# Sixteen-Residue Surface, One Nanobody: Mutations Against a RelE/ParE Family Toxin*(The title above miscounts the surface. Please use this one instead.)*

# A Nanobody Against a RelE/ParE Family Toxin: Mutations at the Interface

The target is a type II toxin-antitoxin system RelE/ParE family toxin from Alphaproteobacteria, and the binder is a nanobody. Every structure and every binding outcome described here comes from computation; none has been measured in a laboratory. Residues are numbered sequentially along each chain as shown.

Target sequence: MQVIFTPRALQHIENLHAYLTDQASELTADRYVGRIVAYCQRLDVFPLRGTRRDDIIPGLRIIGFEHRVNIAFIATAETVLIEGVFYGGQDYEASFREPE

Starting nanobody, the first baseline: QVQLQESGGGLVQAGGSLRLSCAASGRTYLINYIGWFRKAPGKEREFVAAINWNNGNTYYADSVKGRFAFSRDNAKNTVYLQMNSLKPEDTAVYYCVAKLVSQYSNIFTDDYDYWGQGTQVTVSS

Predicted starting complex, target first:
């Protein structure tokens, strides 16, 4: 089973990195974003974690990271697809209703 | 944008050892796998070894298993390939390669996202 980030999720990661670089430092941003990516990479071991949100997208799950980040993902037999990474109180539901 | 810089190549006698280094820079948080391919004259590029950037699992071509070993220095974003019991058929340009988290990972094919400039390894008989 592989963990793959969508283009939207990659954009979310880049936005968070830029935000943390501005609020703290590039080193801090590298470390924190790196920990988020590493955490996502482990979701292939326990892909049924988190809260189900089939009402948004069939198969969608939301899991928290360190009480500050929500990770949206869909697990299939072959793939954990990271759909989005949302910092703080970002409205992830609105993000998934909009066209890419 | 990931940049890869290889070092550690050279000339060595058969049975000898070399250690290759690959330093990654730029957006290293996007790396899924980092690895090595090699190109000998008259041959296609061939997979040598790879390491999963996040969990440290290593993978080797059958031709190098037991002789080559991967390691990583997390503080320096650097991986090492220890090459022992070198043979003349190991002679090639060795390329450090990186595959991103956004790509389906067949680590054995040469469609990696980023390639270093290559380092020459020459094993004399």
């Amino acid at each position: 089973m592989q963990v793959i980030f969508t283009p939207r999720a990659l954009q979310h990661i880049e936005n968070l990195h830029a935000y943390l670089t501005d609020q703290a430092s590039e080193l801090t941003a590298d470390r924190y974003v790196g920990r988020i990516v590493a955490y996502c990479q482990r979701l292939d071991v326990f892909p049924l974690r988190g809260t189900r949100r089939d009402d948004i997208i069939p198969g969608l799950r939301i899991i928290g990271f360190e009480h500050r980040v929500n990770i949206a993902f869909i697990a299939t037999a072959e793939t954990v697809l990271i759909e989005g990474v949302f910092y703080g109180g970002q409205d992830y539901e609105a993000s998934f209703r909009e066209p890419e | 944008q990931v940049q890869l810089q290889e070092s550690g190549g050279g000339l060595v006698q058969a049975g000898g050892s070399l250690r290759l280094s690959c330093a990654a820079s730029g957006r290293t948080y996007l790396i899924n796998y980092i690895g090595w391919f090699r190109k000998a004259p008259g041959k296609e590029r061939e997979f040598v070894a790879a390491i999963n950037w996040n969990n440290g699992n290593t993978y080797y071509a059958d031709s190098v298993k037991g002789r080559f070993a991967f390691s990583r220095d997390n503080a320096k974003n650097t991986v090492y390939l220890q090459m022992n019991s070198l043979k003349p058929e190991d002679t090639a340009v060795y390329y450090c390669v990186a595959k991103l988290v956004s790509q389906y990972s067949n680590i054995f094919t040469d469609d990696y996202d980023y390639w270093g400039q290559g380092t020459q390894v020459t094993v004399s008989s």

Trial 1. The mutations are N32L in CDR1 and Y104R in CDR3 of the nanobody. Together they are expected to enhance affinity relative to the starting design, so both are carried into the baseline. N32 makes only slight contact with the target's V3 and Q41, and L32 keeps just the light touch on Q41. At the other site, Y104 lies against Q2 and I4 on a target strand, while R104 keeps I4 but no longer rests on Q2. Neither change adds a clear new contact, so the contacts do not explain the gain, and the pair does not show which mutation is responsible.

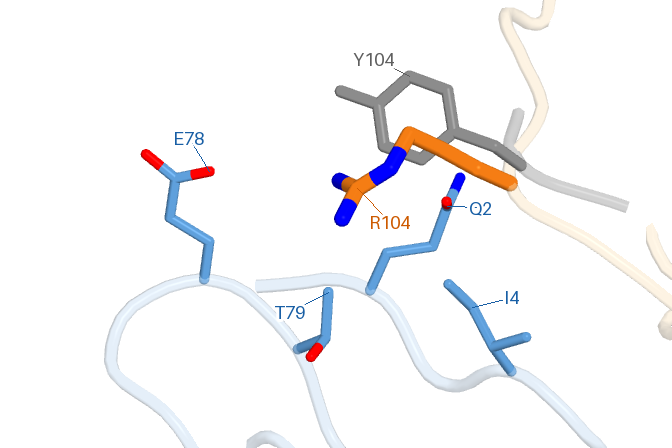
Y104R in close-up, with the old side chain gray, the new one orange and target residues Q2, I4, E78 and T79 blue. Here and below, any dashes link polar atoms that lie close in one sampled model; the description keeps to bonds found in a majority of the models.

Trial 2. Two CDR1 positions change to phenylalanine, Y29F and L32F. The pair is computed to be strongly unfavorable against the baseline, which stays as it was. In the baseline, Y29 hydrogen-bonds to the target's E14 and lies against H17 and V33 on the neighboring helices, while L32 just reaches Q41. The model gives no dependable placement for the double mutant, so its new contacts cannot be read. Phenylalanine keeps the aromatic ring of tyrosine but lacks the hydroxyl, so loss of the bond to E14 is a likely part of the problem, though L32F may contribute too.

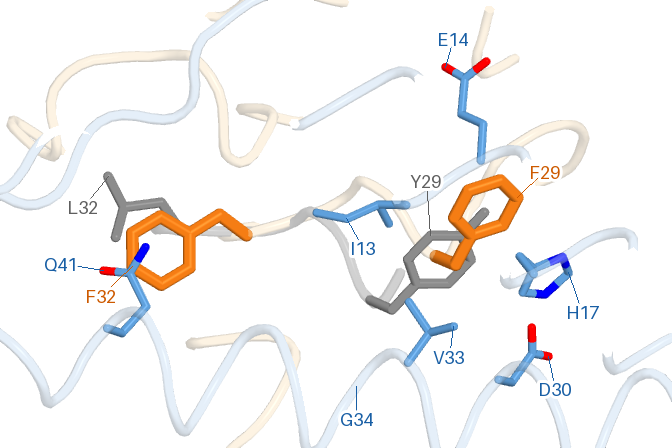
Y29F and L32F in close-up, with target residues I13, E14, H17, D30, V33, G34 and Q41.

Trial 3. Here S102I and R104E, both in CDR3, are tried together. They are expected to reduce affinity, and the baseline is unchanged. S102 sits lightly near the target's I4, F5 and L10, and R104 lies against I4. With the mutations in place the modelled complex is no longer reliable enough to show what replaces those contacts. R104E reverses a side chain's charge from positive to negative, which may not suit this spot, but S102I changes at the same time and the two effects cannot be separated.

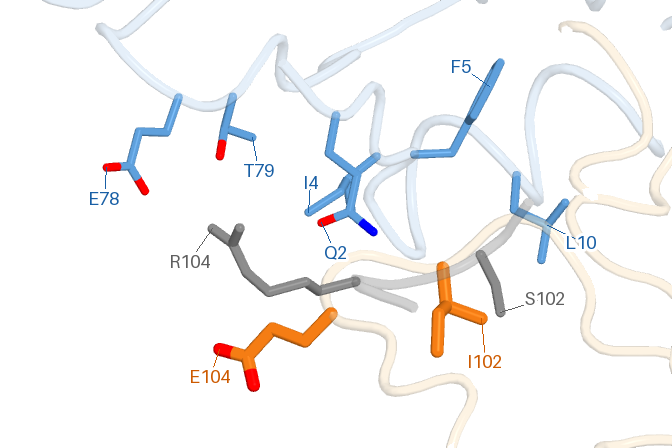
S102I and R104E in close-up, with target residues Q2, I4, F5, L10, E78 and T79.

Trial 4. This trial combines N54V in CDR2 with S102N in CDR3. The combination is computed to be favorable, and both mutations join the baseline. V54 rests on the target's A38 and Q41, just as N54 did. The larger change is at 102: serine only brushed I4, F5 and L10, whereas N102 sits firmly against I4 and F5 and its side chain hydrogen-bonds to the backbone of F5. S105 loses its backbone hydrogen bond to Q2 along the way. Asparagine's longer polar side chain probably accounts for the new bond at 102, but the trial does not isolate its share of the gain.

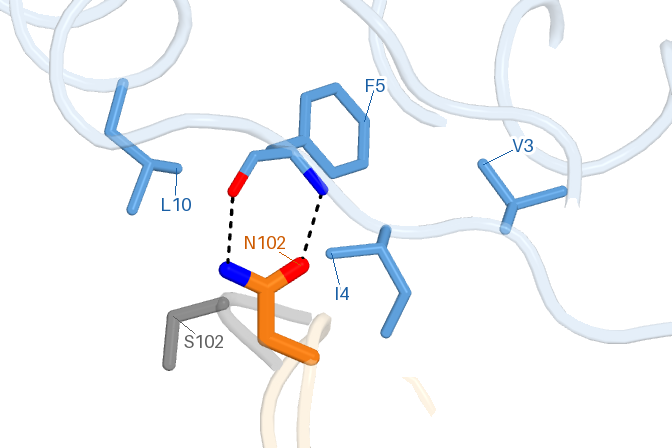
S102N in close-up, with target residues V3, I4, F5 and L10.

Trial 5. Y29A in CDR1 is paired with V54H in CDR2. Against the new baseline the pair is expected to hurt badly, and neither mutation is kept. Y29 covers I13, E14, H17 and V33 of the target and hydrogen-bonds to E14; V54 lies on A38 and Q41. The mutant complex has no trustworthy pose, so the fate of these contacts is unknown. Alanine has neither the ring nor the hydroxyl of tyrosine, so it could not replace what Y29 supplies. Whether histidine at 54 adds to the damage remains open.

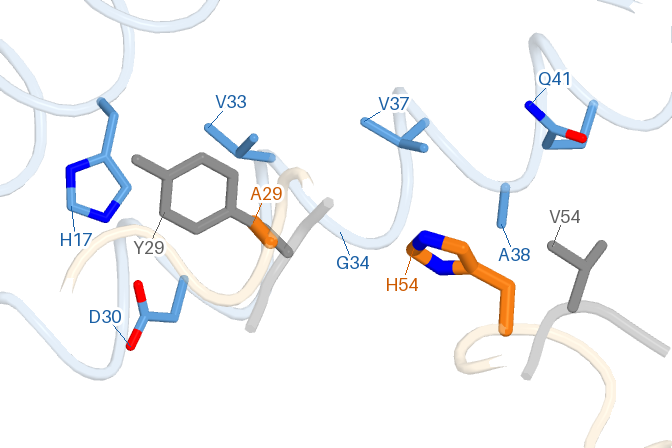
Y29A and V54H in close-up, with target residues H17, D30, V33, G34, V37, A38 and Q41.

Trial 6. The mutations are R27Y in CDR1 and N102L in CDR3. Their combined effect is computed to be highly unfavorable, and the baseline stands. R27 forms a salt bridge with the target's E14, a pairing of opposite charges, and N102 holds I4 and F5 while bonding to the F5 backbone. The model cannot place the double mutant with confidence. Tyrosine carries no positive charge and leucine cannot form a side-chain hydrogen bond, so both original polar links are probably lost. Which loss matters more cannot be told from this pair.

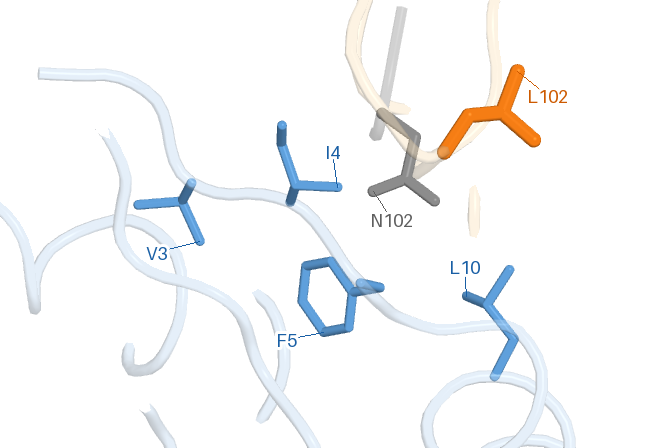
N102L in close-up, with target residues V3, I4, F5 and L10.

Trial 7. Y29M in CDR1 and R104K in CDR3 are tested together. The pair is expected to reduce affinity, so the baseline does not change. Here a pose is available: M29 still lies against the target's H17 and V33 but loses I13, E14 and the hydrogen bond to E14. R104 only grazes Q2 in this baseline model, and K104 has no lasting contact at all. Methionine is long and greasy but has no hydroxyl, which fits the missing bond to E14. The lysine change may also play a part.

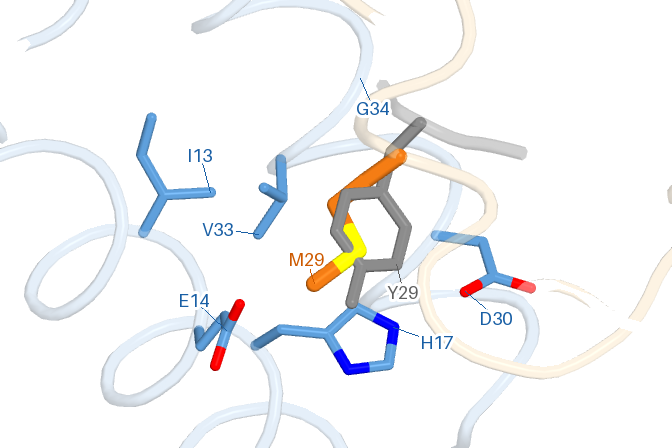
Y29M in close-up, with target residues I13, E14, H17, D30, V33 and G34.

Trial 8. Two CDR3 positions change, N102T and R104Y, the second restoring the tyrosine of the starting design. The result is computed to be much less favorable than the baseline, and both are dropped. N102 loses its place beside I4 and F5, along with the bond to the F5 backbone; T102 rests on the target's L10 instead. Y104 lies on Q2, S105 regains its backbone hydrogen bond to Q2, and L30 gains contact with L10. These additions do not make up for the change in the prediction. Threonine is polar, but it is shorter than asparagine, which may be why the F5 bond is not recovered.

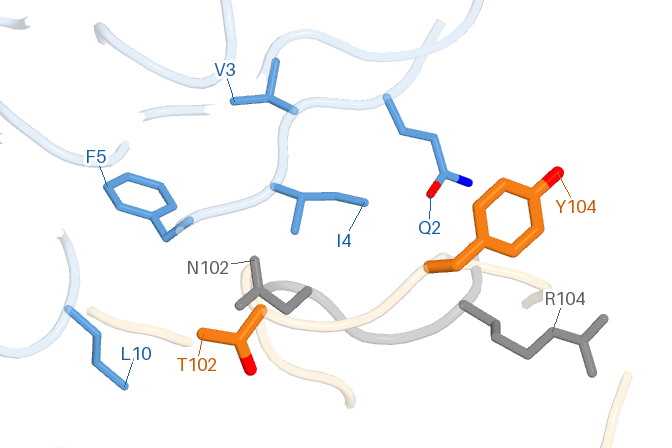
N102T and R104Y in close-up, with target residues Q2, V3, I4, F5 and L10.

Trial 9. This trial changes L30W in CDR1 and T109N in CDR3. Together they are expected to enhance affinity, and both enter the baseline. L30 only skims the target's L10, I13, E14 and V37. W30 settles firmly against the same four residues and adds a hydrogen bond to E14, while Y29 gives up its contact with I13. Position 109 has no steady target contact before or after. Tryptophan's large aromatic surface, with a polar group able to hydrogen-bond, is the likelier source of the gain, although T109N was never tested alone.

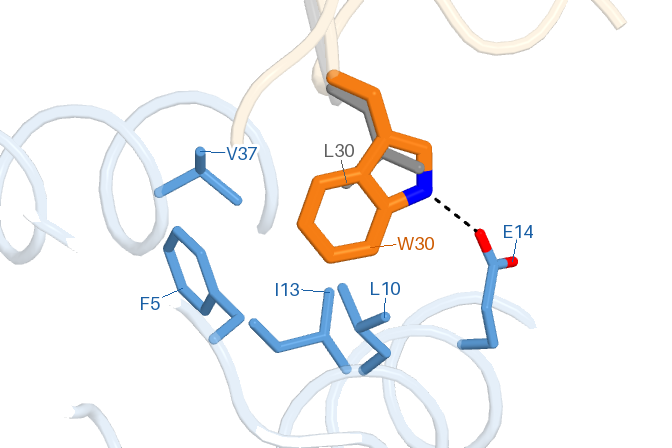
L30W in close-up, with target residues F5, L10, I13, E14 and V37.

Trial 10. L32F in CDR1 is combined with R104Q in CDR3. The pair is computed to be unfavorable, and the baseline is kept. F32 lies against the target's Q41 much as L32 does, so the contacts at that position offer no explanation. R104 hydrogen-bonds to Q2 and rests on both Q2 and I4; Q104 keeps the bond and Q2 but loses I4. The backbone hydrogen bond from Q103 to Q2 also disappears. Glutamine is shorter than arginine, which may explain the lost reach to I4, but a contribution from L32F cannot be excluded.

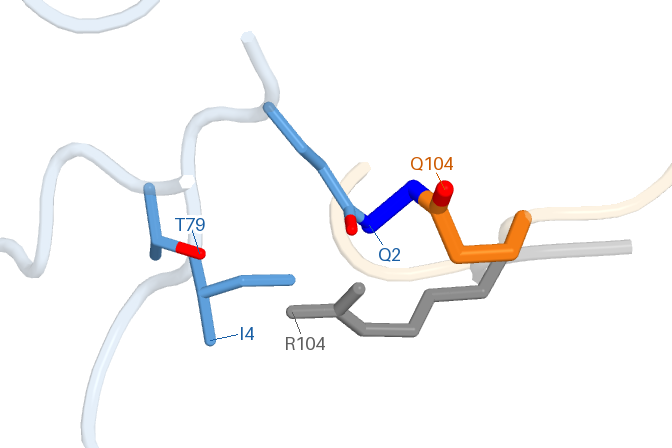
R104Q in close-up, with target residues Q2, I4 and T79.

Trial 11. The mutations are Y29S in CDR1 and N102F in CDR3. They are expected to hurt severely, and the baseline remains in place. Y29 bonds to the target's E14 and lies against E14, H17 and V33; N102 sits on I4 and F5 and bonds to the F5 backbone. No reliable pose emerges for the mutant. Serine keeps a hydroxyl but is far smaller than tyrosine, and phenylalanine has no polar group to replace asparagine's, so each could plausibly cost contacts. Their separate effects are unknown.

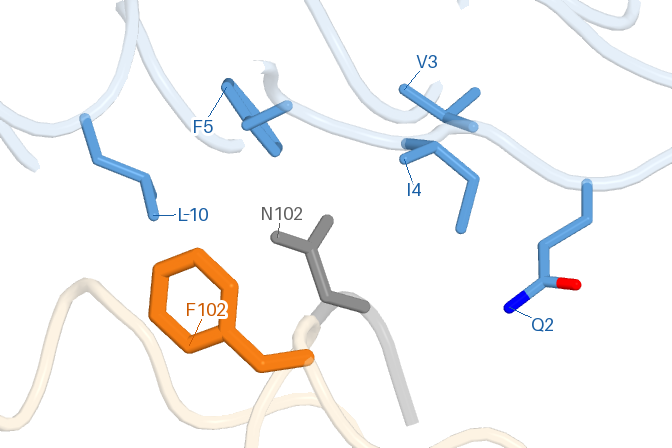
N102F in close-up, the variant laid onto the earlier design's pose, with target residues Q2, V3, I4, F5 and L10.

Trial 12. L32Q in CDR1 and N102W in CDR3 are tried as a pair. Against the baseline they are computed to be strongly unfavorable, and neither is carried forward. Q32 weakens the contact that L32 makes with the target's Q41 to a light touch. W102 moves onto L10, giving up I4, F5 and the hydrogen bond to the F5 backbone. Tryptophan is much bulkier than asparagine and probably does not fit the same place, though the weaker contact at 32 changes alongside it.

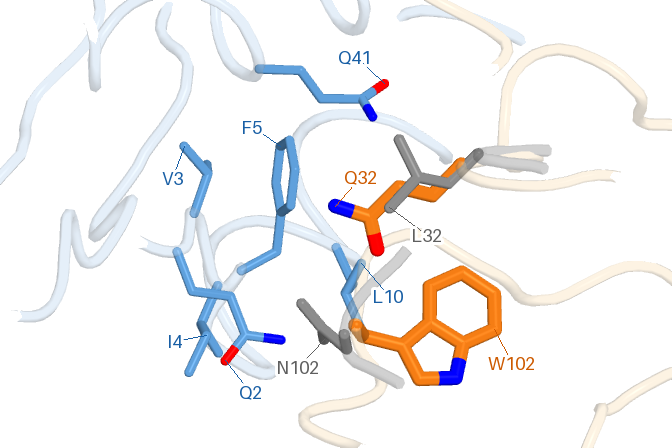
L32Q and N102W in close-up, with target residues Q2, V3, I4, F5, L10 and Q41.

Trial 13. Y29W in CDR1 is paired with V101K in CDR3. The two are expected to reduce affinity greatly, so the baseline is unchanged. Y29 supplies the hydrogen bond to E14 and covers E14, H17 and V33, while V101 rests on the target's F5. The mutant complex is not modelled dependably enough to show new contacts. Lysine puts a positive charge where a small greasy side chain met an aromatic one, a poor exchange on general grounds. Tryptophan at 29 is also larger than tyrosine, and the trial does not divide the blame.

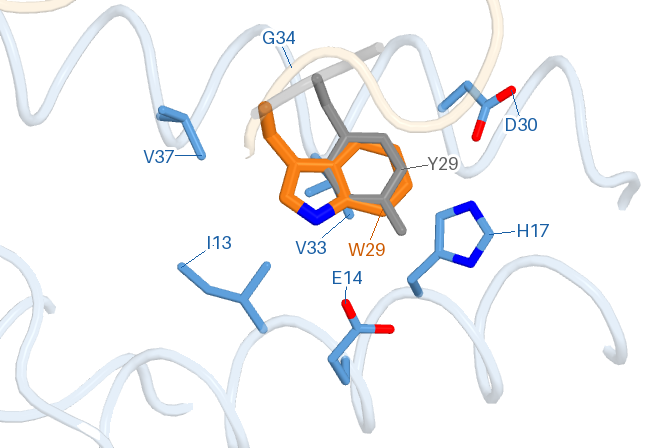
Y29W in close-up, with target residues I13, E14, H17, D30, V33, G34 and V37.

Trial 14. The mutations are W53M in CDR2 and Q103N in CDR3. The pair is computed to be favorable, and both become part of the baseline. Position 53 has no steady contact with the target either way. Q103 makes a backbone hydrogen bond to Q2, whereas N103 merely brushes that residue. On contacts alone this looks like a small loss, so the contacts do not explain the predicted gain, nor do they show which mutation brings it.

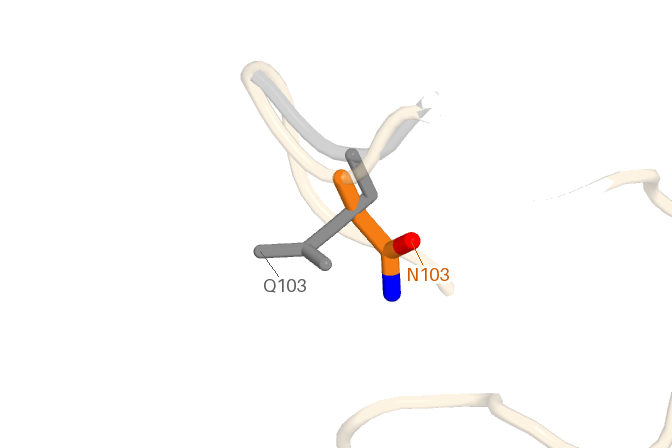
Q103N in close-up, with no target residue close enough to be drawn.

Trial 15. Two CDR3 mutations are tested, R104L and N106D. Their predicted affinity is about the same as the baseline's, and the baseline is retained. L104 still lies against the target's Q2 and I4 but loses the hydrogen bond that R104 makes to Q2. N102 also loses its contact with I4, and position 106 has no steady target contact before or after. Leucine's greasy side chain may make up for the missing polar link by keeping both neighbors covered, although N106D could also be offsetting a loss.

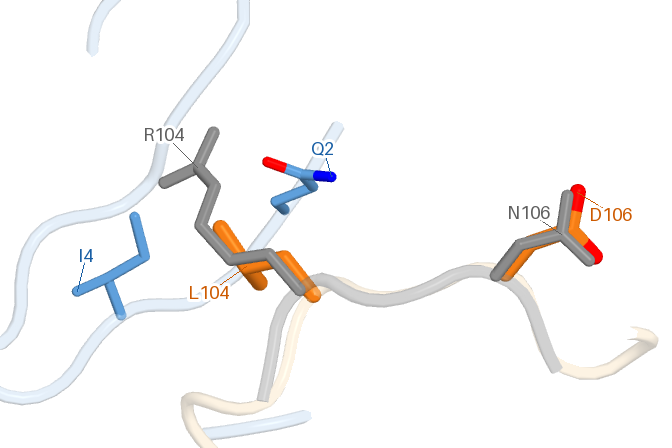
R104L and N106D in close-up, with target residues Q2 and I4.

Trial 16. V101Y and R104I, again both in CDR3, are combined. They are expected to hurt badly, and the baseline stays as it was. V101 rests on the target's F5 and Q41, and R104 lies on Q2 and I4 with a hydrogen bond to Q2. No dependable pose is found for the mutant, so the new side chains cannot be placed. Tyrosine is much larger than valine and may not fit beside F5, but R104I changes at the same time.

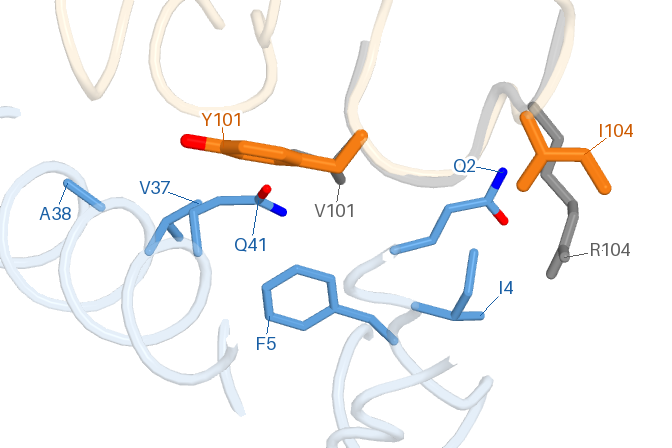
V101Y and R104I in close-up, with target residues Q2, I4, F5, V37, A38 and Q41.

The overall best is the baseline set in trial 14. It carries L30W, N32L, W53M, N54V, S102N, Q103N, Y104R and T109N, and it is predicted to bind far better than the starting design.

Final nanobody: QVQLQESGGGLVQAGGSLRLSCAASGRTYWILYIGWFRKAPGKEREFVAAINMVNGNTYYADSVKGRFAFSRDNAKNTVYLQMNSLKPEDTAVYYCVAKLVNNRSNIFNDDYDYWGQGTQVTVSS

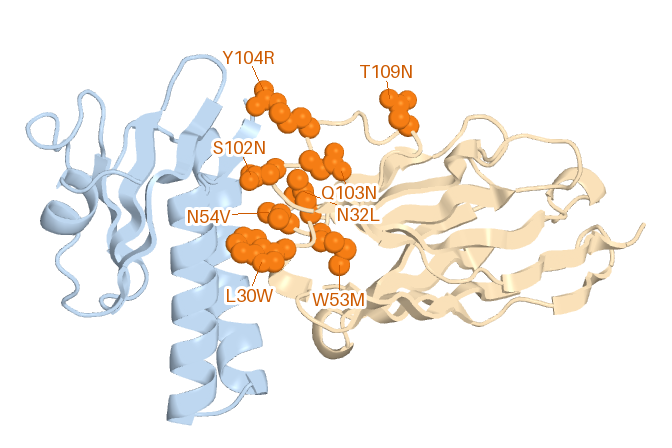
The whole final complex, with the target pale blue, the nanobody pale orange and the side chains that differ from the start shown as orange spheres.

What this target wants from a binder, so far as the predictions favor anything, is a set of matched contacts along its helices and the strand from Q2 to F5. Around the target's E14, they favor a positive charge at 27, tyrosine at 29 and a broad aromatic side chain such as tryptophan at 30. Every replacement tried at 29 (F, A, M, S and W) came out worse, always beside a second mutation, so tyrosine is best left alone there. Near Q41, leucine at 32 and valine at 54 are the favored choices; phenylalanine or glutamine at 32 and histidine at 54 appeared only in losing pairs.

At the strand, asparagine at 102 is favored for its side-chain bond to the F5 backbone. Isoleucine, leucine, threonine, phenylalanine and tryptophan there all came in pairs that fared worse. Valine at 101 suits the space beside F5, and lysine or tyrosine is best avoided. Position 104 favors a long side chain that covers Q2 and I4: arginine does this, and leucine held level in its pair, while glutamate, lysine, glutamine, tyrosine and isoleucine all sat in losing pairs. Since almost every mutation was tested with a partner, these preferences are starting points for single-mutation tests and for measurement.